# Tuning a nanobody against immunity protein Imm1

The target is immunity protein Imm1 from Actinokineospora iranica: MTTIKAFYREDGPDEGVTISTDAEAAALLGRVHADSVAFDCPLLVQMYVEGESPRATPEFGVGVDGDHGVLSYSGRGWKGLWASHNGADDDGDSIEYYYMGNGTPFPANCRIPYDDLVKAVQEFLLDGDRPASVTWQKIT

The starting nanobody, numbered sequentially along its chain, is: QVQLVESGGGLVRTGGSLRLSCAASGSISGFGPFKWYRQAPGLQREWIATIFPKGYTVYASSVEGRFTGSRENEETVYLYLNNLEPEDTAVYYCEVRIRRSSESYWGQGTQVTVSS

Computed backbone of the complex, before any changes:
Amino acid sequence: MTTIKAFYREDGPDEGVTISTDAEAAALLGRVHADSVAFDCPLLVQMYVEGESPRATPEFGVGVDGDHGVLSYSGRGWKGLWASHNGADDDGDSIEYYYMGNGTPFPANCRIPYDDLVKAVQEFLLDGDRPASVTWQKIT
Amino acid sequence: QVQLVESGGGLVRTGGSLRLSCAASGSISGFGPFKWYRQAPGLQREWIATIFPKGYTVYASSVEGRFTGSRENEETVYLYLNNLEPEDTAVYYCEVRIRRSSESYWGQGTQVTVSS
Repeated sequence: MTTIKAFYREDGPDEGVTISTDAEAAALLGRVHADSVAFDCPLLVQMYVEGESPRATPEFGVGVDGDHGVLSYSGRGWKGLWASHNGADDDGDSIEYYYMGNGTPFPANCRIPYDDLVKAVQEFLLDGDRPASVTWQKIT
Repeated sequence: QVQLVESGGGLVRTGGSLRLSCAASGSISGFGPFKWYRQAPGLQREWIATIFPKGYTVYASSVEGRFTGSRENEETVYLYLNNLEPEDTAVYYCEVRIRRSSESYWGQGTQVTVSS
């Protein structure tokens, strides 16, 4: 079991929001979901493993857009940048997810159900590795 | 066709204030976030604020506390520039994203000049 540091709001804690339990992971994503509705915009959370250096920690991105969202992952021996994949072909469309005022585009075929985002964060909490319940595609 | 028009720039003294406007038109899909940028001569363009569809605004640290963004409606945003300093002299640009898309459009810019 690791501890996660999560960042998504500019007015949040300087050291990020700490997540140590499955319930805290679900509650954070619930807040991000509520904010994405209130902002009327997809939002992106960046997650890191507490106690690991910036160069060693995996970087786990979680985008929330209503009942769906996207994931990104880098680190832990997974070379390059990886994103969720829903099985559809790449149609060239993308949707931006906003992290602290800056948008990050994700291919439309990265979209997966919200409940799969929650499950993935809870898996990441275990060991910081790339969540196995997700089908992944390499972006870079 | 989507068009953006910025306005409200001008010459002001140090400590003065201005209100910039950005008006978008021509999207059937609607408009998502608006962003404000500025570019001083010889420098790279600097992001300064993002204004979300419901009016929540995020600022760059360089302008936080002095600049305020607001959104009148889906198509129009403002940027209030307060306590202006010579270092704020720049062309200010507005960018808009199409709702739920990475497609974006830019205005031509409005000049802000802050004199000593």

All structures and effects here come from comparing computer predictions of the complex, and none is measured.

## 1. R100P

If R100P goes into the binder's CDR3, is the modelled complex more or less stable than with the starting design, our first reference? Much less stable. Arg100 forms a salt bridge with the target's Asp65, whereas the mutant has no reliable placement. Proline removes the charge and constrains the backbone, and either could matter.

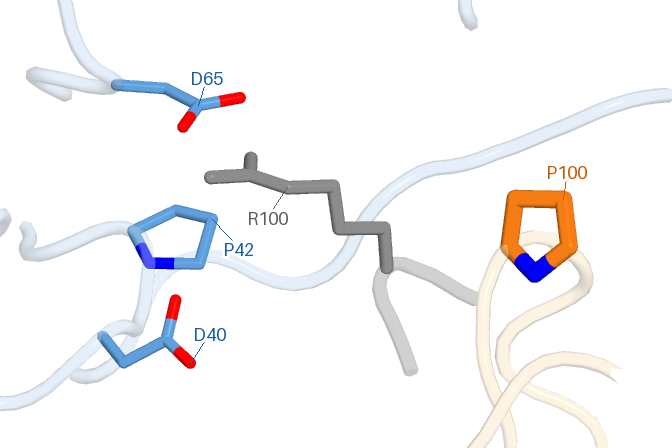
R100P overlaid on the reference pose near Asp40, Pro42 and Asp65, with the old side chain gray, the new orange and target residues blue. Dashes in these pictures mark polar contacts in a single prediction; the description keeps to bonds found in a majority of the models.

## 2. R100G

Does R100G sacrifice predicted binding strength? Yes, a great deal. Glycine cannot pair with the target's Asp65 either, and the docking is again uncertain. Since flexible and rigid replacements both suffer, the missing arginine side chain is the likelier cause.

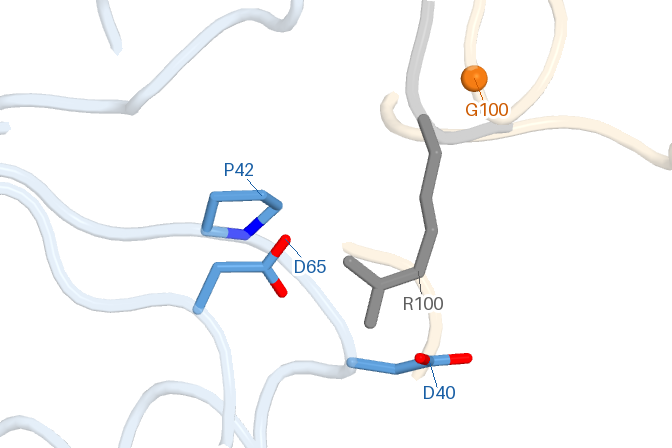
R100G overlaid on the reference pose near the target's Asp40, Pro42 and Asp65.

## 3. P33L

Which is predicted to bind more strongly, P33L or the reference? The reference, by far. In CDR1, Pro33 rests against the target's Cys41 and Tyr98. Leucine is also nonpolar but yields no dependable complex, suggesting that shape matters here.

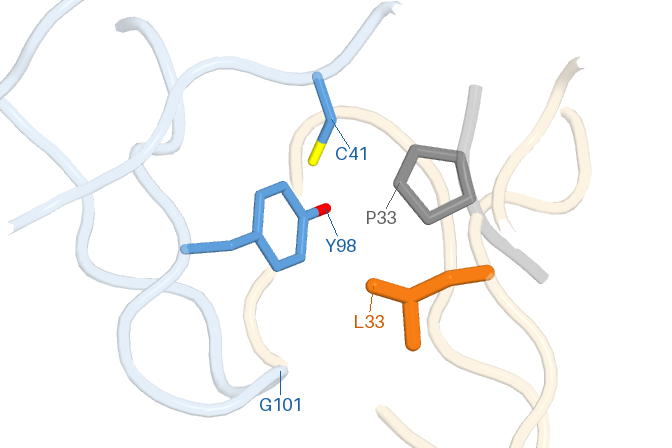
P33L beside the target's Cys41, Tyr98 and Gly101.

## 4. F52I

Is F52I predicted to strengthen or weaken binding? To weaken it. Phe52, in CDR2, lies against the target's Phe39, Cys41 and Tyr98, while isoleucine reaches only the first two. Neighboring contacts shift too: the binder's Lys35 gains a salt bridge to the target's Glu96, but its Arg100 approaches the like-charged target Arg111. The smaller side chain probably fills this hydrophobic patch incompletely.

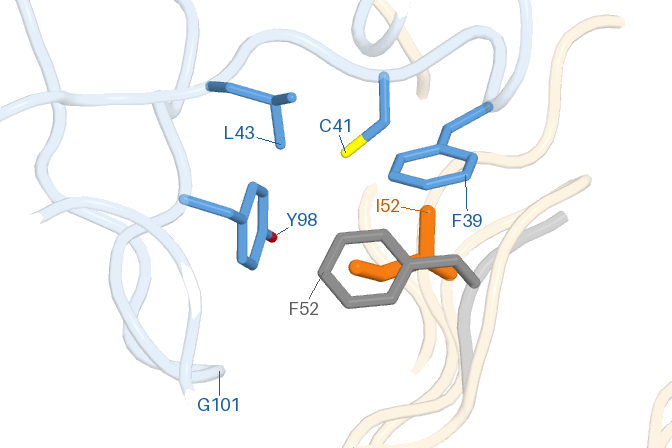
F52I among the target's Phe39, Cys41, Leu43, Tyr98 and Gly101.

## 5. F52S

Does F52S compromise predicted recognition of the target? Yes, severely. Small, polar serine offers little to replace the ring's nonpolar surface, which may be why this mutant finds no convincing position on the target.

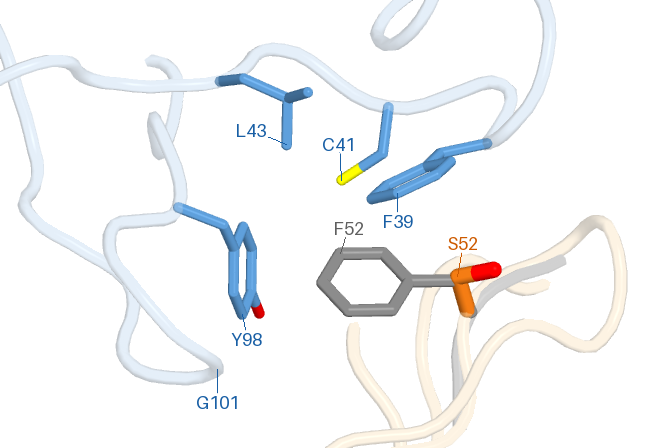
F52S overlaid on the reference pose near the target's Phe39, Cys41 and Tyr98.

## 6. P53R

With P53R in CDR2, is the modelled complex more or less stable? Far less stable. Pro53 sits against the target's Asp40, so a positive charge might seem attractive, yet no trustworthy arrangement emerges. Proline's compact ring may help shape the loop.

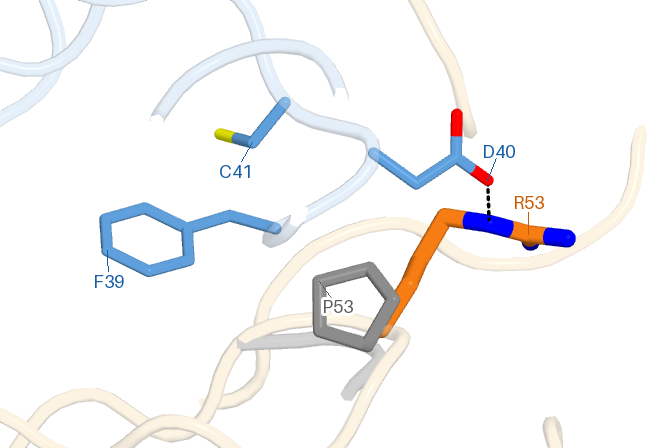
P53R beside the target's Phe39, Asp40 and Cys41.

## 7. V58S

Does V58S give up predicted binding strength? Yes, heavily. Val58, in CDR2, touches the target's Glu10 and Gly101. With serine the binding mode is unresolved, perhaps because too little nonpolar surface remains to cover these loops.

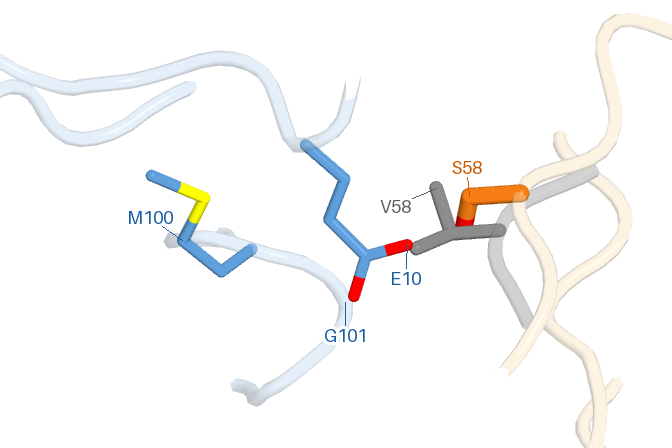
V58S near the target's Glu10, Met100 and Gly101.

## 8. P33V

Between P33V and the reference, which should bind more strongly? The reference, by a wide predicted margin. Valine is close to proline in size, yet the fit against the target's Cys41 and Tyr98 gives way to uncertain docking. Size alone apparently does not suffice.

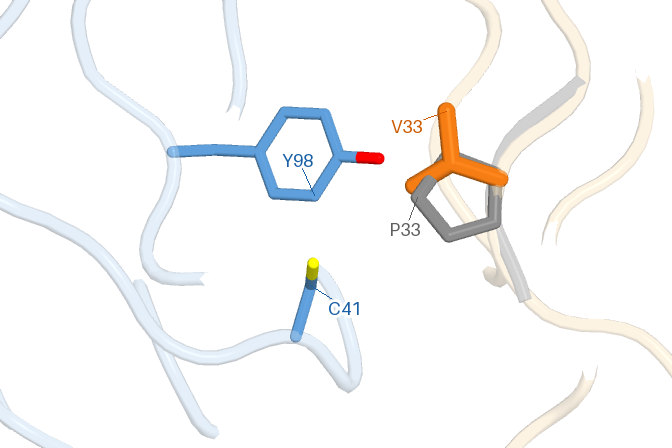
P33V overlaid on the reference pose near the target's Cys41 and Tyr98.

## 9. V58Y

Is V58Y expected to strengthen or weaken binding? To strengthen it. Valine contacts the target's Glu10 and Gly101, whereas tyrosine contacts Met100 and Gly101. An aromatic ring pairs well with methionine's sulfur-bearing side chain, a plausible source of the gain. This mutant becomes the reference.

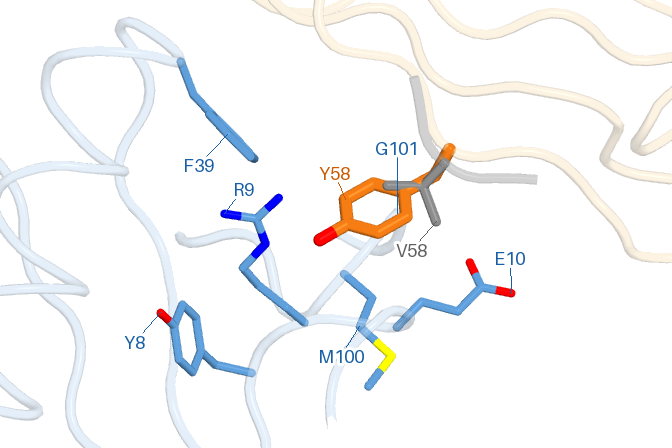
V58Y among the target's Arg9, Glu10, Phe39, Met100 and Gly101.

## 10. S102R

Does S102R compromise modelled recognition? No, it is about unchanged. Ser102, in CDR3, makes a backbone-to-backbone hydrogen bond with the target's Ser94 and touches Glu96. Arginine instead bonds to the backbone of the target's Gly92, while the binder's Ser101 takes over the Ser94 bond. The loop seems to trade equivalent contacts, and the substitution is not kept.

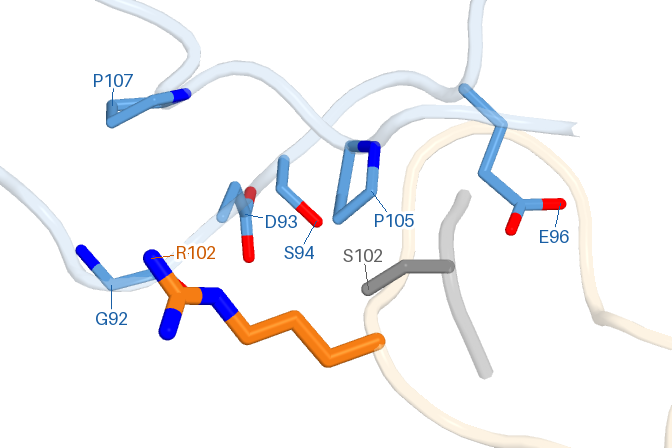
S102R near the target's Gly92, Ser94 and Glu96.

## 11. P53H

If the binder takes on P53H, is the predicted complex more or less stable? Less stable. Histidine still touches the target's Asp40, but the binder's adjacent Lys54 loses its contacts with the target's Ala38, Phe39 and Asp40. This suggests that proline positions its neighbor.

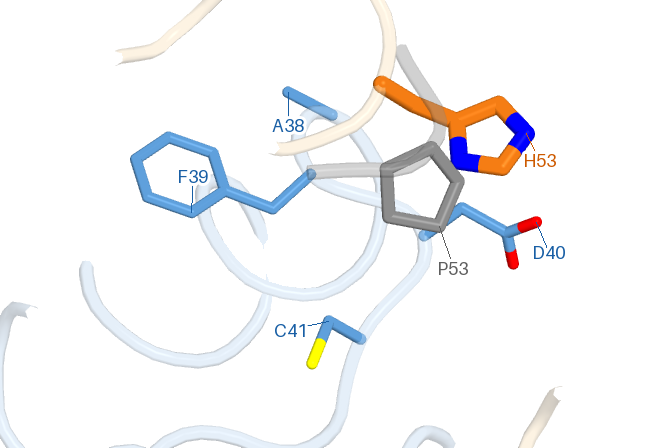
P53H beside the target's Ala38, Phe39, Asp40 and Cys41.

## 12. F52E

Does F52E sacrifice computed binding strength? Yes, substantially. The mutant cannot be docked with confidence. Glutamate would put a charge where phenylalanine meets the target's Phe39, Cys41 and Tyr98, and burying an unpaired charge is generally costly.

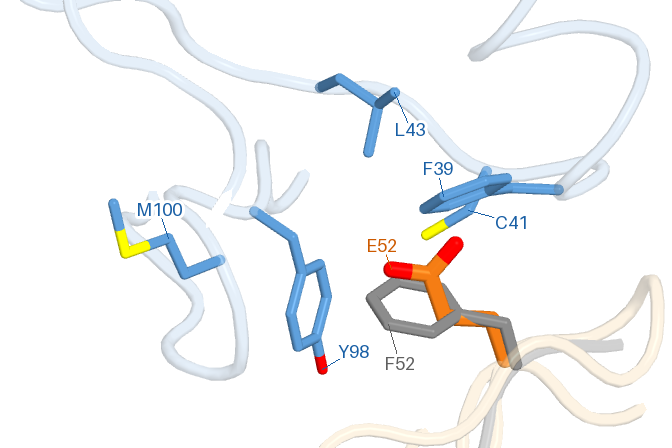
F52E overlaid on the reference pose near the target's Phe39, Cys41 and Tyr98.

## 13. R100G with Tyr58 present

Which is predicted to bind more strongly, R100G made in the Tyr58 design or that reference itself? The reference. This time the mutant does dock, but glycine gives up the salt bridge to the target's Asp65 and only grazes Asp93 and Ser94. New contacts, from the binder's Lys35 to Glu96 and its Trp47 to Gly101, do not compensate. Tyr58 may cushion the loss.

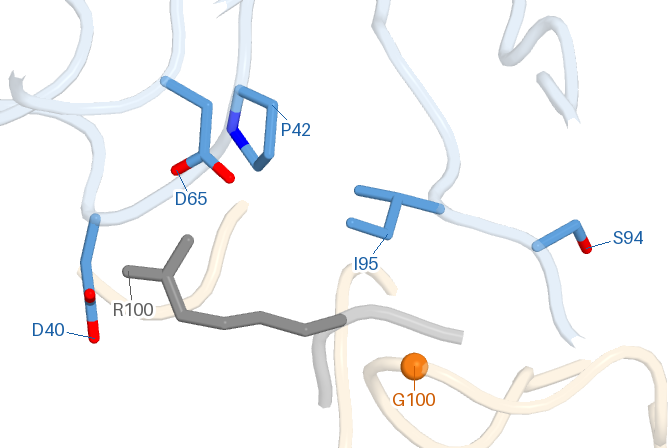
R100G near the target's Asp40, Pro42, Asp65, Ser94 and Ile95.

## 14. F52N

Is F52N predicted to strengthen or weaken binding? To weaken it greatly. Asparagine leaves no credible complex despite being uncharged. Of the replacements for Phe52, only isoleucine retains a clear placement, so the target's patch around Phe39 appears to need nonpolar bulk.

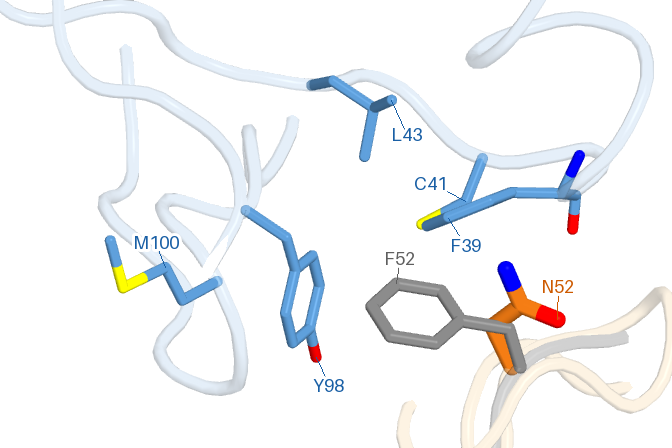
F52N overlaid on the reference pose near the target's Phe39, Cys41 and Tyr98.

## 15. K35Q

Does K35Q compromise predicted recognition? No, recognition improves greatly. Lys35, in CDR1, leans on the target's Tyr98, whereas glutamine merely brushes Gly101. Elsewhere, the binder's Arg100 gains a hydrogen bond to the backbone of the target's Asp40 and settles against Pro42 and Asp65. Glutamine's own contacts do not explain the gain, though removing a charge beside Tyr98 may let the binder seat better. This mutant becomes the reference.

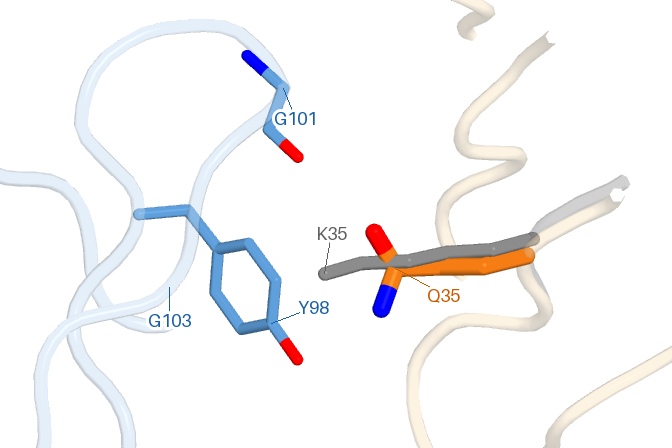
K35Q near the target's Tyr98, Gly101 and Gly103.

## 16. P33G

Does adding P33G make the modelled complex more or less stable? Much less stable. Glycine has no side chain to lay against the target's Cys41 and Tyr98, and the binder's orientation becomes unclear. With leucine and valine also faring poorly, proline's particular shape or backbone restraint seems important.

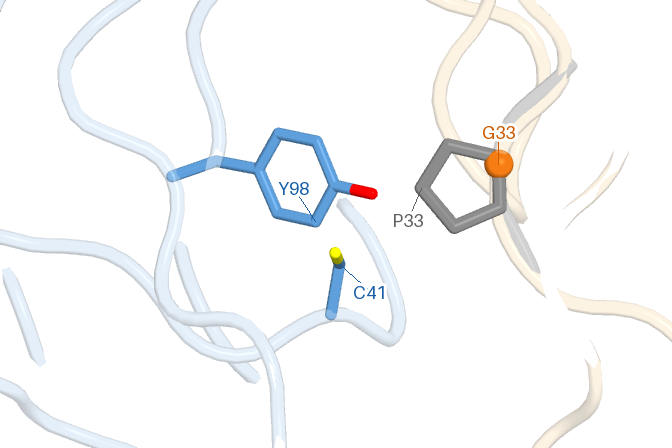
P33G overlaid on the reference pose near the target's Cys41 and Tyr98.

## 17. Y58D

Does Y58D cost predicted binding strength? Yes, a large amount. In the current reference, Tyr58 covers the target's Glu10, Met100 and Gly101. Aspartate trades these for a salt bridge with the target's Arg9. Although other binder residues pick up contacts with Met100 and Gly101, its Thr50 loses the hydrogen bond to Gly101 and its Phe52 leaves Tyr98. An exposed charge pair appears a poor replacement for broad packing.

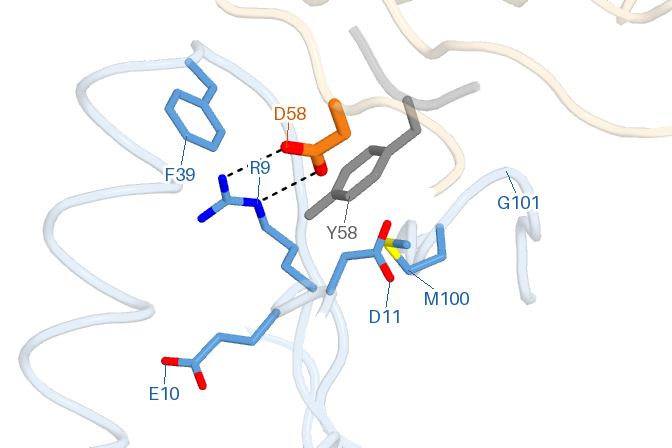
Y58D among the target's Arg9, Glu10, Met100 and Gly101.

## 18. P53Q

Ranking P53Q against the reference, which is expected to bind more strongly? The reference. Glutamine touches the target's Phe39 instead of Asp40, and the binder's Lys54 loses Asp40 as well. As with histidine, replacing proline seems to displace the next residue.

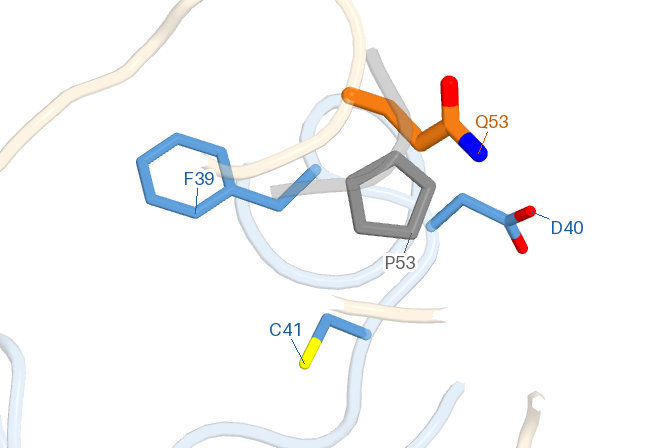
P53Q beside the target's Phe39, Asp40 and Cys41.

## What Imm1 asks of a binder

The best design carries V58Y and K35Q, has a confidently modelled interface, and is predicted to bind far better than the start: QVQLVESGGGLVRTGGSLRLSCAASGSISGFGPFQWYRQAPGLQREWIATIFPKGYTYYASSVEGRFTGSRENEETVYLYLNNLEPEDTAVYYCEVRIRRSSESYWGQGTQVTVSS

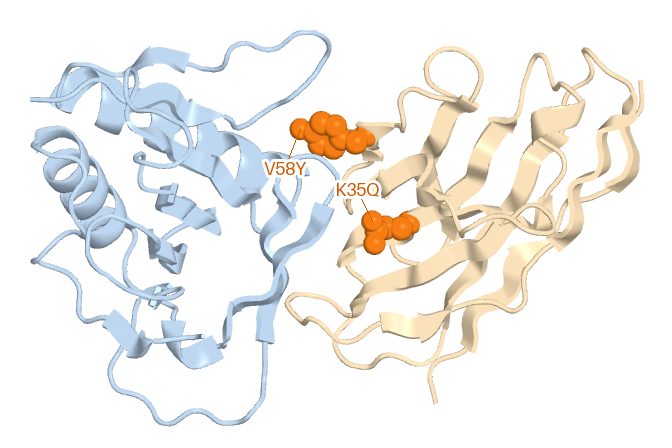
The final complex, with the target pale blue, the binder pale orange and the substituted side chains as orange spheres.

The predictions favor a nonpolar center, with the binder's Phe52 and Pro33 covering the target's Cys41 and Tyr98, and Phe52 also reaching Phe39. They favor Pro53, which seems to hold Lys54 against the target's Ala38 to Asp40. Position 58 does best with tyrosine, spanning the target's Glu10, Met100 and Gly101, and position 35 prefers neutral glutamine to lysine.

Around this center, CDR3 supplies positive charge for the target's acidic residues: Arg100 pairs with Asp40 and Asp65, while Arg97 and Arg99, never varied here, pair with Glu96 and Asp40. The binder's position 102 accepts either serine or arginine.

The predictions argue against replacing either proline, removing Arg100, or putting small polar or acidic side chains at 52 or 58, even where a new salt bridge is on offer.